Minibinder design against the Flavobacteriaceae sensory rhodopsin transducer

The target was the sensory rhodopsin transducer from Flavobacteriaceae.

Target sequence: MKAIGKLDWAFSAGKIPLQSIGEEPKFTSNDKLAILNTSEEKAIIELFIFYENRKPMGPYSVTIKPLRLKKIRFNDLIDPEAIMLEQNYSCYIKTNVKVVIQFSRMNTGNNKVSEMSSMAFPVES

Starting binder sequence: SILTVTIPIGDDYEGMLVVEGDDVVVFVYPDDGDDNSDKEIEITRWTLKNDKLTQDEPSEVKLSLSDDLDELTVEIDGVEYEAEKQ

Backbone model:
Amino acid sequence: MKAIGKLDWAFSAGKIPLQSIGEEPKFTSNDKLAILNTSEEKAIIELFIFYENRKPMGPYSVTIKPLRLKKIRFNDLIDPEAIMLEQNYSCYIKTNVKVVIQFSRMNTGNNKVSEMSSMAFPVES
Amino acid sequence: SILTVTIPIGDDYEGMLVVEGDDVVVFVYPDDGDDNSDKEIEITRWTLKNDKLTQDEPSEVKLSLSDDLDELTVEIDGVEYEAEKQ
Repeated sequence: MKAIGKLDWAFSAGKIPLQSIGEEPKFTSNDKLAILNTSEEKAIIELFIFYENRKPMGPYSVTIKPLRLKKIRFNDLIDPEAIMLEQNYSCYIKTNVKVVIQFSRMNTGNNKVSEMSSMAFPVES
Repeated sequence: SILTVTIPIGDDYEGMLVVEGDDVVVFVYPDDGDDNSDKEIEITRWTLKNDKLTQDEPSEVKLSLSDDLDELTVEIDGVEYEAEKQ
């Protein structure tokens, strides 16, 4: 099967709320990526985080085996540093092979549950 | 362009439906809450013509789309799941 997807991805609606601070993964708020590697090569993913009033941060590195899907919580990214809480951020993502990316946010703070999916694609040839 | 949607498939599976032109590919993988793991995918290929989905190869995953494109049903091992319409 021919690999599908794009090499560059961006989205602009991330925010990790302070009320999500905790070690309980099932019921904490989180921002996630689902990254699909349909190629026969290992995907090497570099994420760059942009805040409104701070220097960009990155790269955060993730790898995905050939023909696999991996879900990643932004809440779990700590190298080079944790994502700032309560700050709007956007993310630029570079890959060595074509991938398909979905972003989702789930917020369970204050007994409210909401989930949002958004996606923006830069055009690359 | 590429359009994508994530489809819950019961309690144990999830699918990513990817549409490019007339081609529809559904990638099915476990929905087990185990983040940061590399989940093995099962690939099913379909062709959309005249608002009808035709499976290109036999698969344990079957898709059907309603006549007006507002409801998608996914069947795995004889169990049907309804996907969110757009």

All structures and binding effects described here were predicted by computation, not measured in a laboratory.

Trial 1 applied M16R+K39G+E40F to the starting design. The binder's Met16 lay against target Leu36, Val100 and Gln102, its Lys39 made a backbone hydrogen bond with target Leu69, and its Glu40 touched target Arg68. The mutations left a far weaker predicted binder, with no reliable placement. Burying arginine's charge was a plausible cause, though no mutation was isolated.

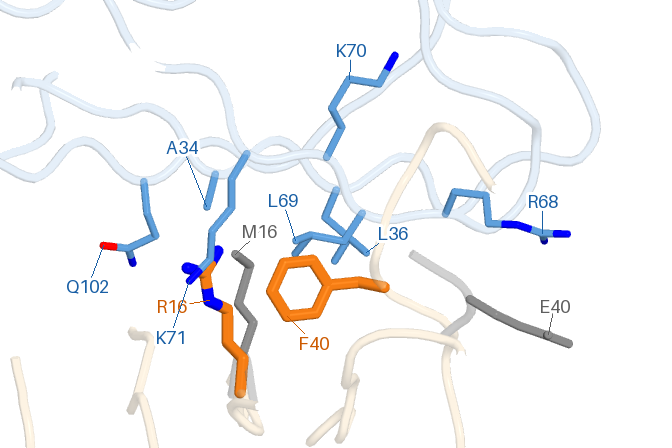
E40F and M16R overlaid on the earlier pose near target Leu36, Arg68 and Gln102, with old side chains gray, new ones orange and target residues blue. Here and below, any dashes link polar atoms that lie close in one sampled model; the discussion ignores those that don't recur across predictions.

Trial 2 was T4V+S37T. The binder's Thr4, on its first strand, touched target Val100 and hydrogen-bonded to target Gln102, while its loop residue Ser37 grazed the target. The pair was predicted to enhance affinity over the start and became the current lead. Val4 kept the Val100 contact without the hydrogen bonds, and Thr37 remained peripheral. Valine may have suited its nonpolar neighbor, but either mutation could have been responsible.

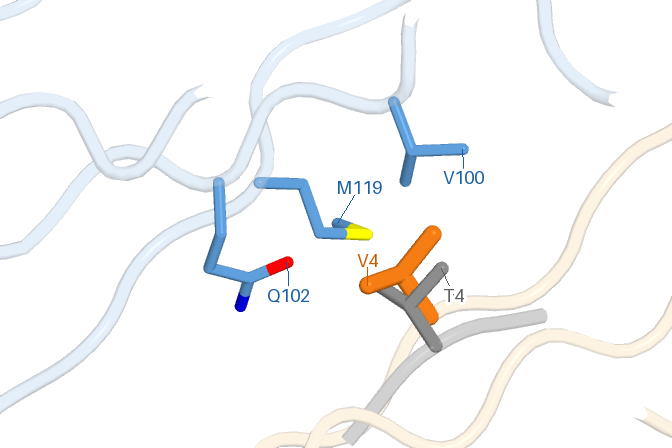
T4V beside target Val100, Gln102 and Met119.

Trial 3, D35N, neutralized a binder loop aspartate paired with target Lys32. The variant showed essentially unchanged predicted binding and was not kept. Asn35 made no lasting contact, suggesting that the salt bridge was dispensable.

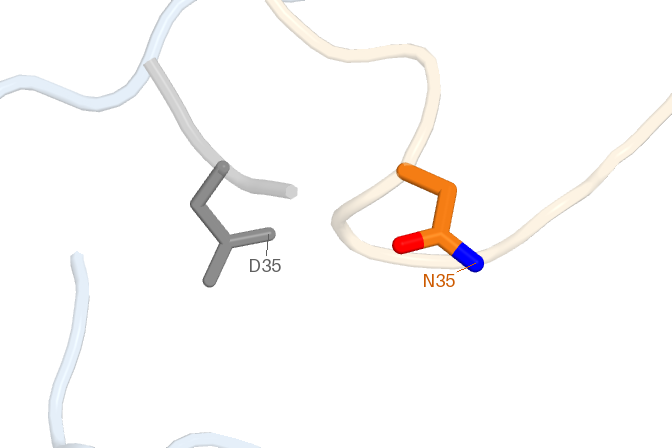
D35N, with the old binder overlaid on the new pose and no target residue close enough to draw.

Trial 4, M16R+T37S, changed the binder's second-strand Met16, which rested on target Leu36 and Val100, and reverted its peripheral Thr37. This left a far weaker predicted binder that could not be placed confidently. Both Arg16 variants had now fared badly, suggesting that this nonpolar patch disfavored charge.

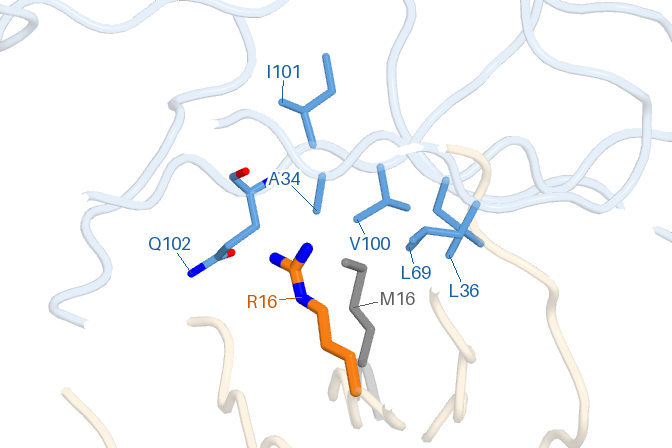
M16R overlaid on the earlier pose near target Leu36 and Val100.

Trial 5 was I2V+M16F. Binder Ile2 touched target Trp9 and Pro122, and binder Met16 covered target Leu36 and Val100. The pair was predicted to reduce affinity relative to the current lead. Val2 lost steady contact, while Phe16 additionally reached target Ala34 and Leu69. Salt bridges to target Lys6 and Arg68 disappeared. Either the shorter valine or the rigid ring may have spoiled the fit.

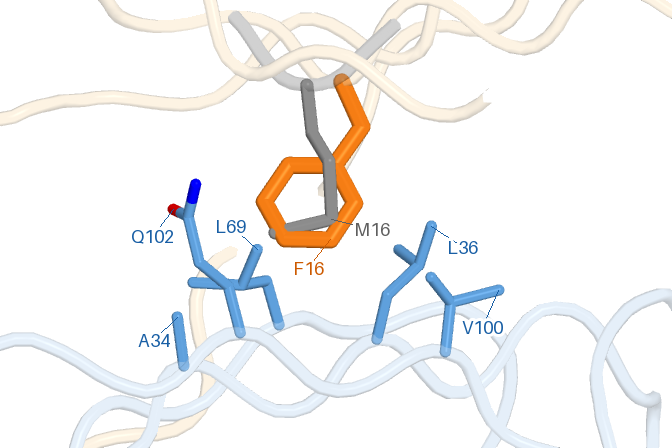
M16F among target Ala34, Leu36, Leu69 and Val100.

Trial 6, F27Y, added a hydroxyl to the binder's third-strand Phe27, which sat against target Ile4, Leu36 and Thr38. The variant showed far poorer predicted binding and no dependable bound arrangement. This largely nonpolar site probably lacked room or a hydrogen-bond partner for the hydroxyl.

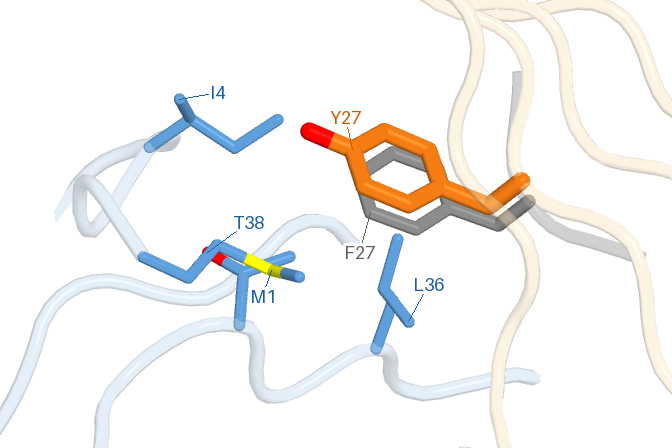
F27Y near target Ile4, Leu36 and Thr38.

Trial 7, M16V+F27M, replaced two binder residues that shared contact with target Leu36. It left a much weaker binder in the prediction, with uncertain placement. Both replacements were nonpolar, so the loss of reach or ring shape was a likely cause.

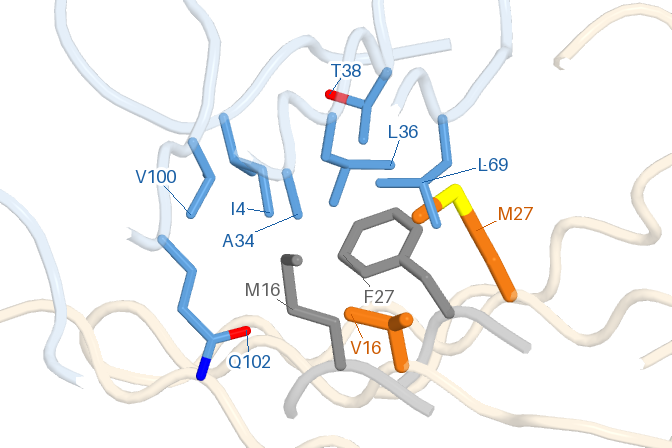
F27M and M16V near target Ile4, Leu36 and Val100.

Trial 8 was D31W+D38R. The binder's loop residues Asp31 and Asp38 formed salt bridges with target Lys71 and Lys70, respectively. The pair was predicted to reduce affinity sharply, and no convincing complex emerged. Removing two acids and adding a positive charge probably clashed with this basic stretch.

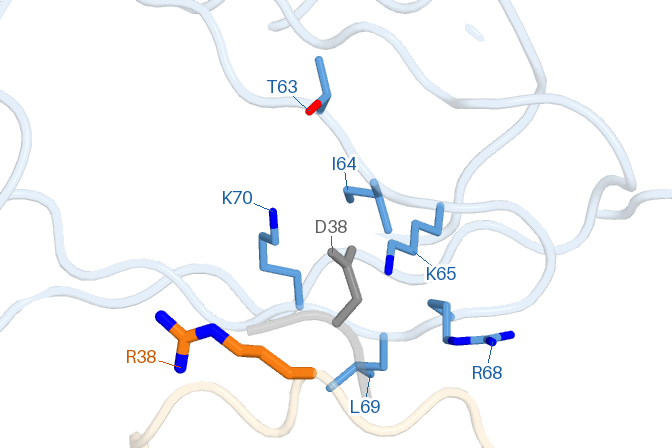
D38R overlaid on the earlier pose near target Lys65, Arg68 and Lys70.

Trial 9, E14W+V18F, altered the binder's second strand, where Glu14 paired with target Lys71 and Val18 touched target Ile4 and Val100. The variant showed far poorer predicted binding, with no trustworthy placement. Crowding by the rings, loss of the salt bridge, or both could have explained it.

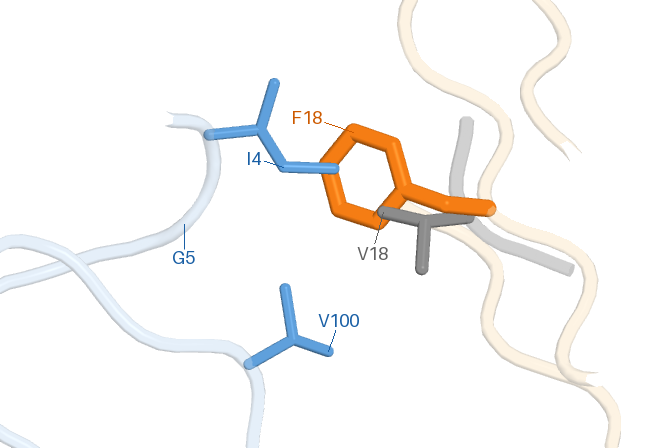
V18F beside target Ile4, Gly5 and Val100.

Trial 10 was F27Y+I41N. Binder Phe27 contacted target Ile4, Leu36 and Thr38, while the binder's fourth-strand Ile41 lay against target Leu36 and Leu67 through Leu69. The mutations left a far weaker predicted binder without a settled position. F27Y had done this alone, so the effect of Asn41 remained unknown.

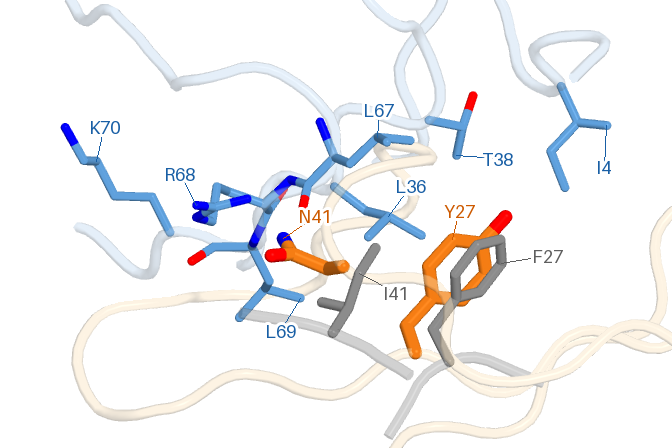
I41N and F27Y overlaid on the earlier pose near target Ile4, Leu36 and Leu69.

Trial 11, V25T, changed a binder third-strand valine that touched target Ile4. It was predicted to reduce affinity compared with the current lead. Thr25 still touched Ile4, but a backbone bond to target Lys71 and some contacts with target Arg68 were lost. Threonine resembles valine in shape, so polarity beside isoleucine was the likely problem.

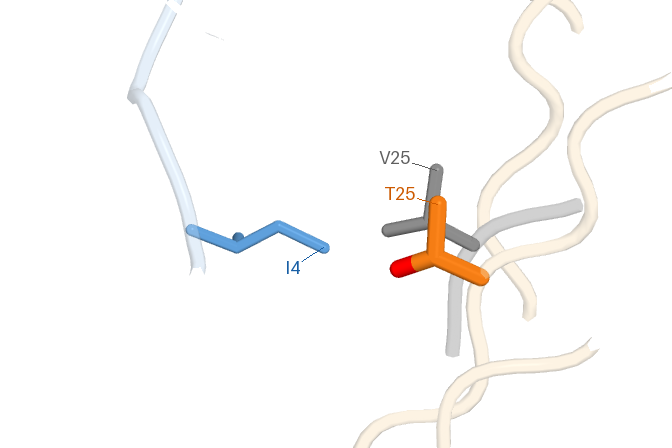
V25T beside target Ile4.

Trial 12, D35W, again replaced the binder aspartate paired with target Lys32. The variant showed about the same predicted binding and was not adopted. Trp35 spread across target Lys32, Lys71, Ile72 and Arg73. With both asparagine and tryptophan tolerated, this position appeared to contribute little.

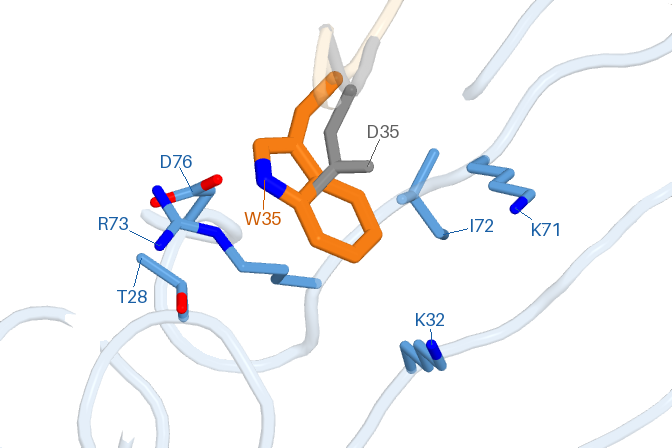
D35W near target Lys32, Lys71, Ile72 and Arg73.

Trial 13 was E20Q. The binder's second-strand Glu20 hydrogen-bonded to the backbone of target Gly5 and formed a salt bridge with target Lys6. The mutation left a stronger predicted binder, which became the current lead. Gln20 kept the hydrogen bond without the bridge, and binder Met16 gained contact with target Ala34 and Gln102. A neutral amide may have made that bond at a lower cost in shedding water.

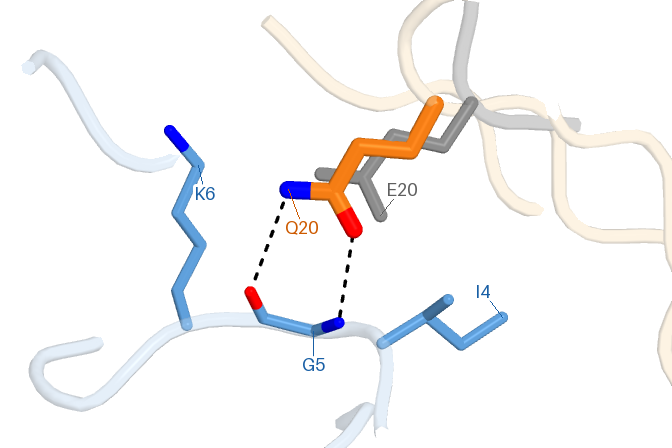
E20Q beside target Ile4, Gly5 and Lys6.

Trial 14, N36Y+E40I, changed a binder loop in which Asn36 shared a backbone bond with target Lys71 and Glu40 paired with target Arg68. The mutations were predicted to reduce affinity greatly, and the complex became uncertain. Losing the acid or distorting the loop with tyrosine could have been responsible.

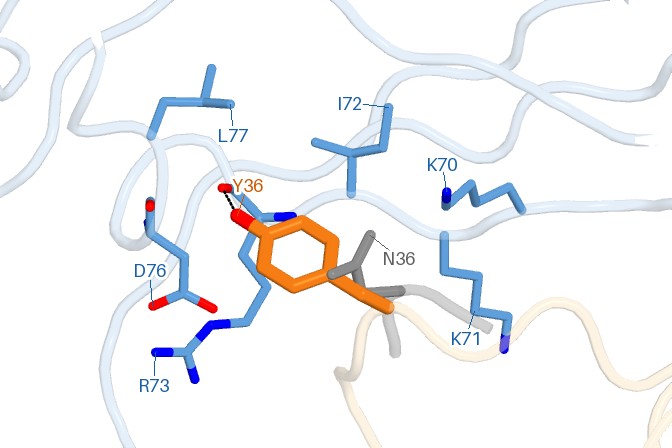
N36Y near target Lys71, Ile72 and Arg73.

Trial 15 was D38Y. Binder Asp38 bonded to the backbone of target Lys65, touched target Arg68 and paired with target Lys70. The variant showed poorer predicted binding. Tyr38 bonded to the backbone of target Thr63 and lay against target Ile64, Lys65, Arg68 and Lys70, while binder Met16 and Ile41 lost some contacts. Broader packing apparently did not compensate for the missing charge.

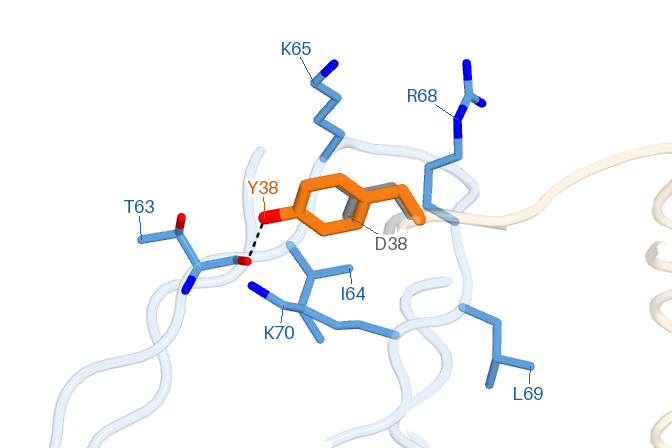
D38Y among target Thr63, Lys65, Arg68 and Lys70.

Trial 16 was V24A+I41L+S59T. Binder Val24 and Ser59 had no lasting target contacts, whereas binder Ile41 lay against the target's Leu36, Leu67 and Leu69. The mutations left a stronger predicted binder and were kept. Leu41 traded that packing for a backbone bond with target Leu69, binder Asp38 took over from Asn36 in bonding to target Lys71, and binder Thr37 reached target Ile72. The loop and fourth strand seemed to have shifted along the target, though no single mutation could be credited.

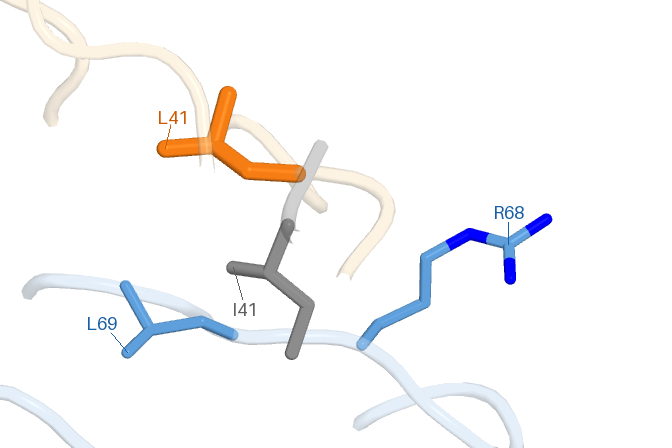
I41L near target Arg68 and Leu69, with the old binder overlaid on the new pose.

The best design overall carried T4V+E20Q+V24A+S37T+I41L+S59T. It was predicted to bind far better than the start, through a confidently modelled interface.

Final binder sequence: SILVVTIPIGDDYEGMLVVQGDDAVVFVYPDDGDDNTDKELEITRWTLKNDKLTQDEPTEVKLSLSDDLDELTVEIDGVEYEAEKQ

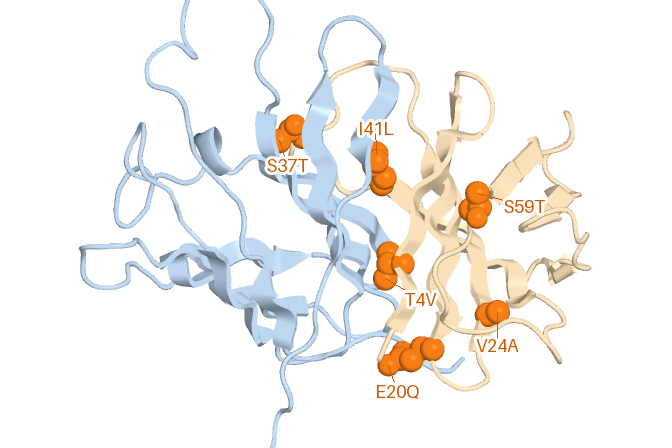
The final complex, with the target pale blue, the binder pale orange and side chains that differ from the start as orange spheres.

Overall, the predictions favored a closely fitted nonpolar center, with binder Val4, Met16, Val18, Val25 and Phe27 covering target Ile4, Leu36 and Val100. Beside it, they preferred neutral glutamine at binder position 20 for bonding to target Gly5. Along the target's basic stretch, they favored backbone pairing from binder Asp38 and Leu41, supported by acids: binder Glu14 and Asp31 met target Lys71, binder Glu40 met target Lys70, and binder Glu42 met target Arg68. Binder position 35 was tolerant.

The clearest things to avoid were hydroxyls at binder positions 25 and 27, and tyrosine in place of Asp38. Replacing Met16, enlarging Val18 and removing the acids at positions 14, 31 or 40 were also disfavored, although these were tested only in combinations. A larger side chain touching more of the target was not enough to improve predicted binding.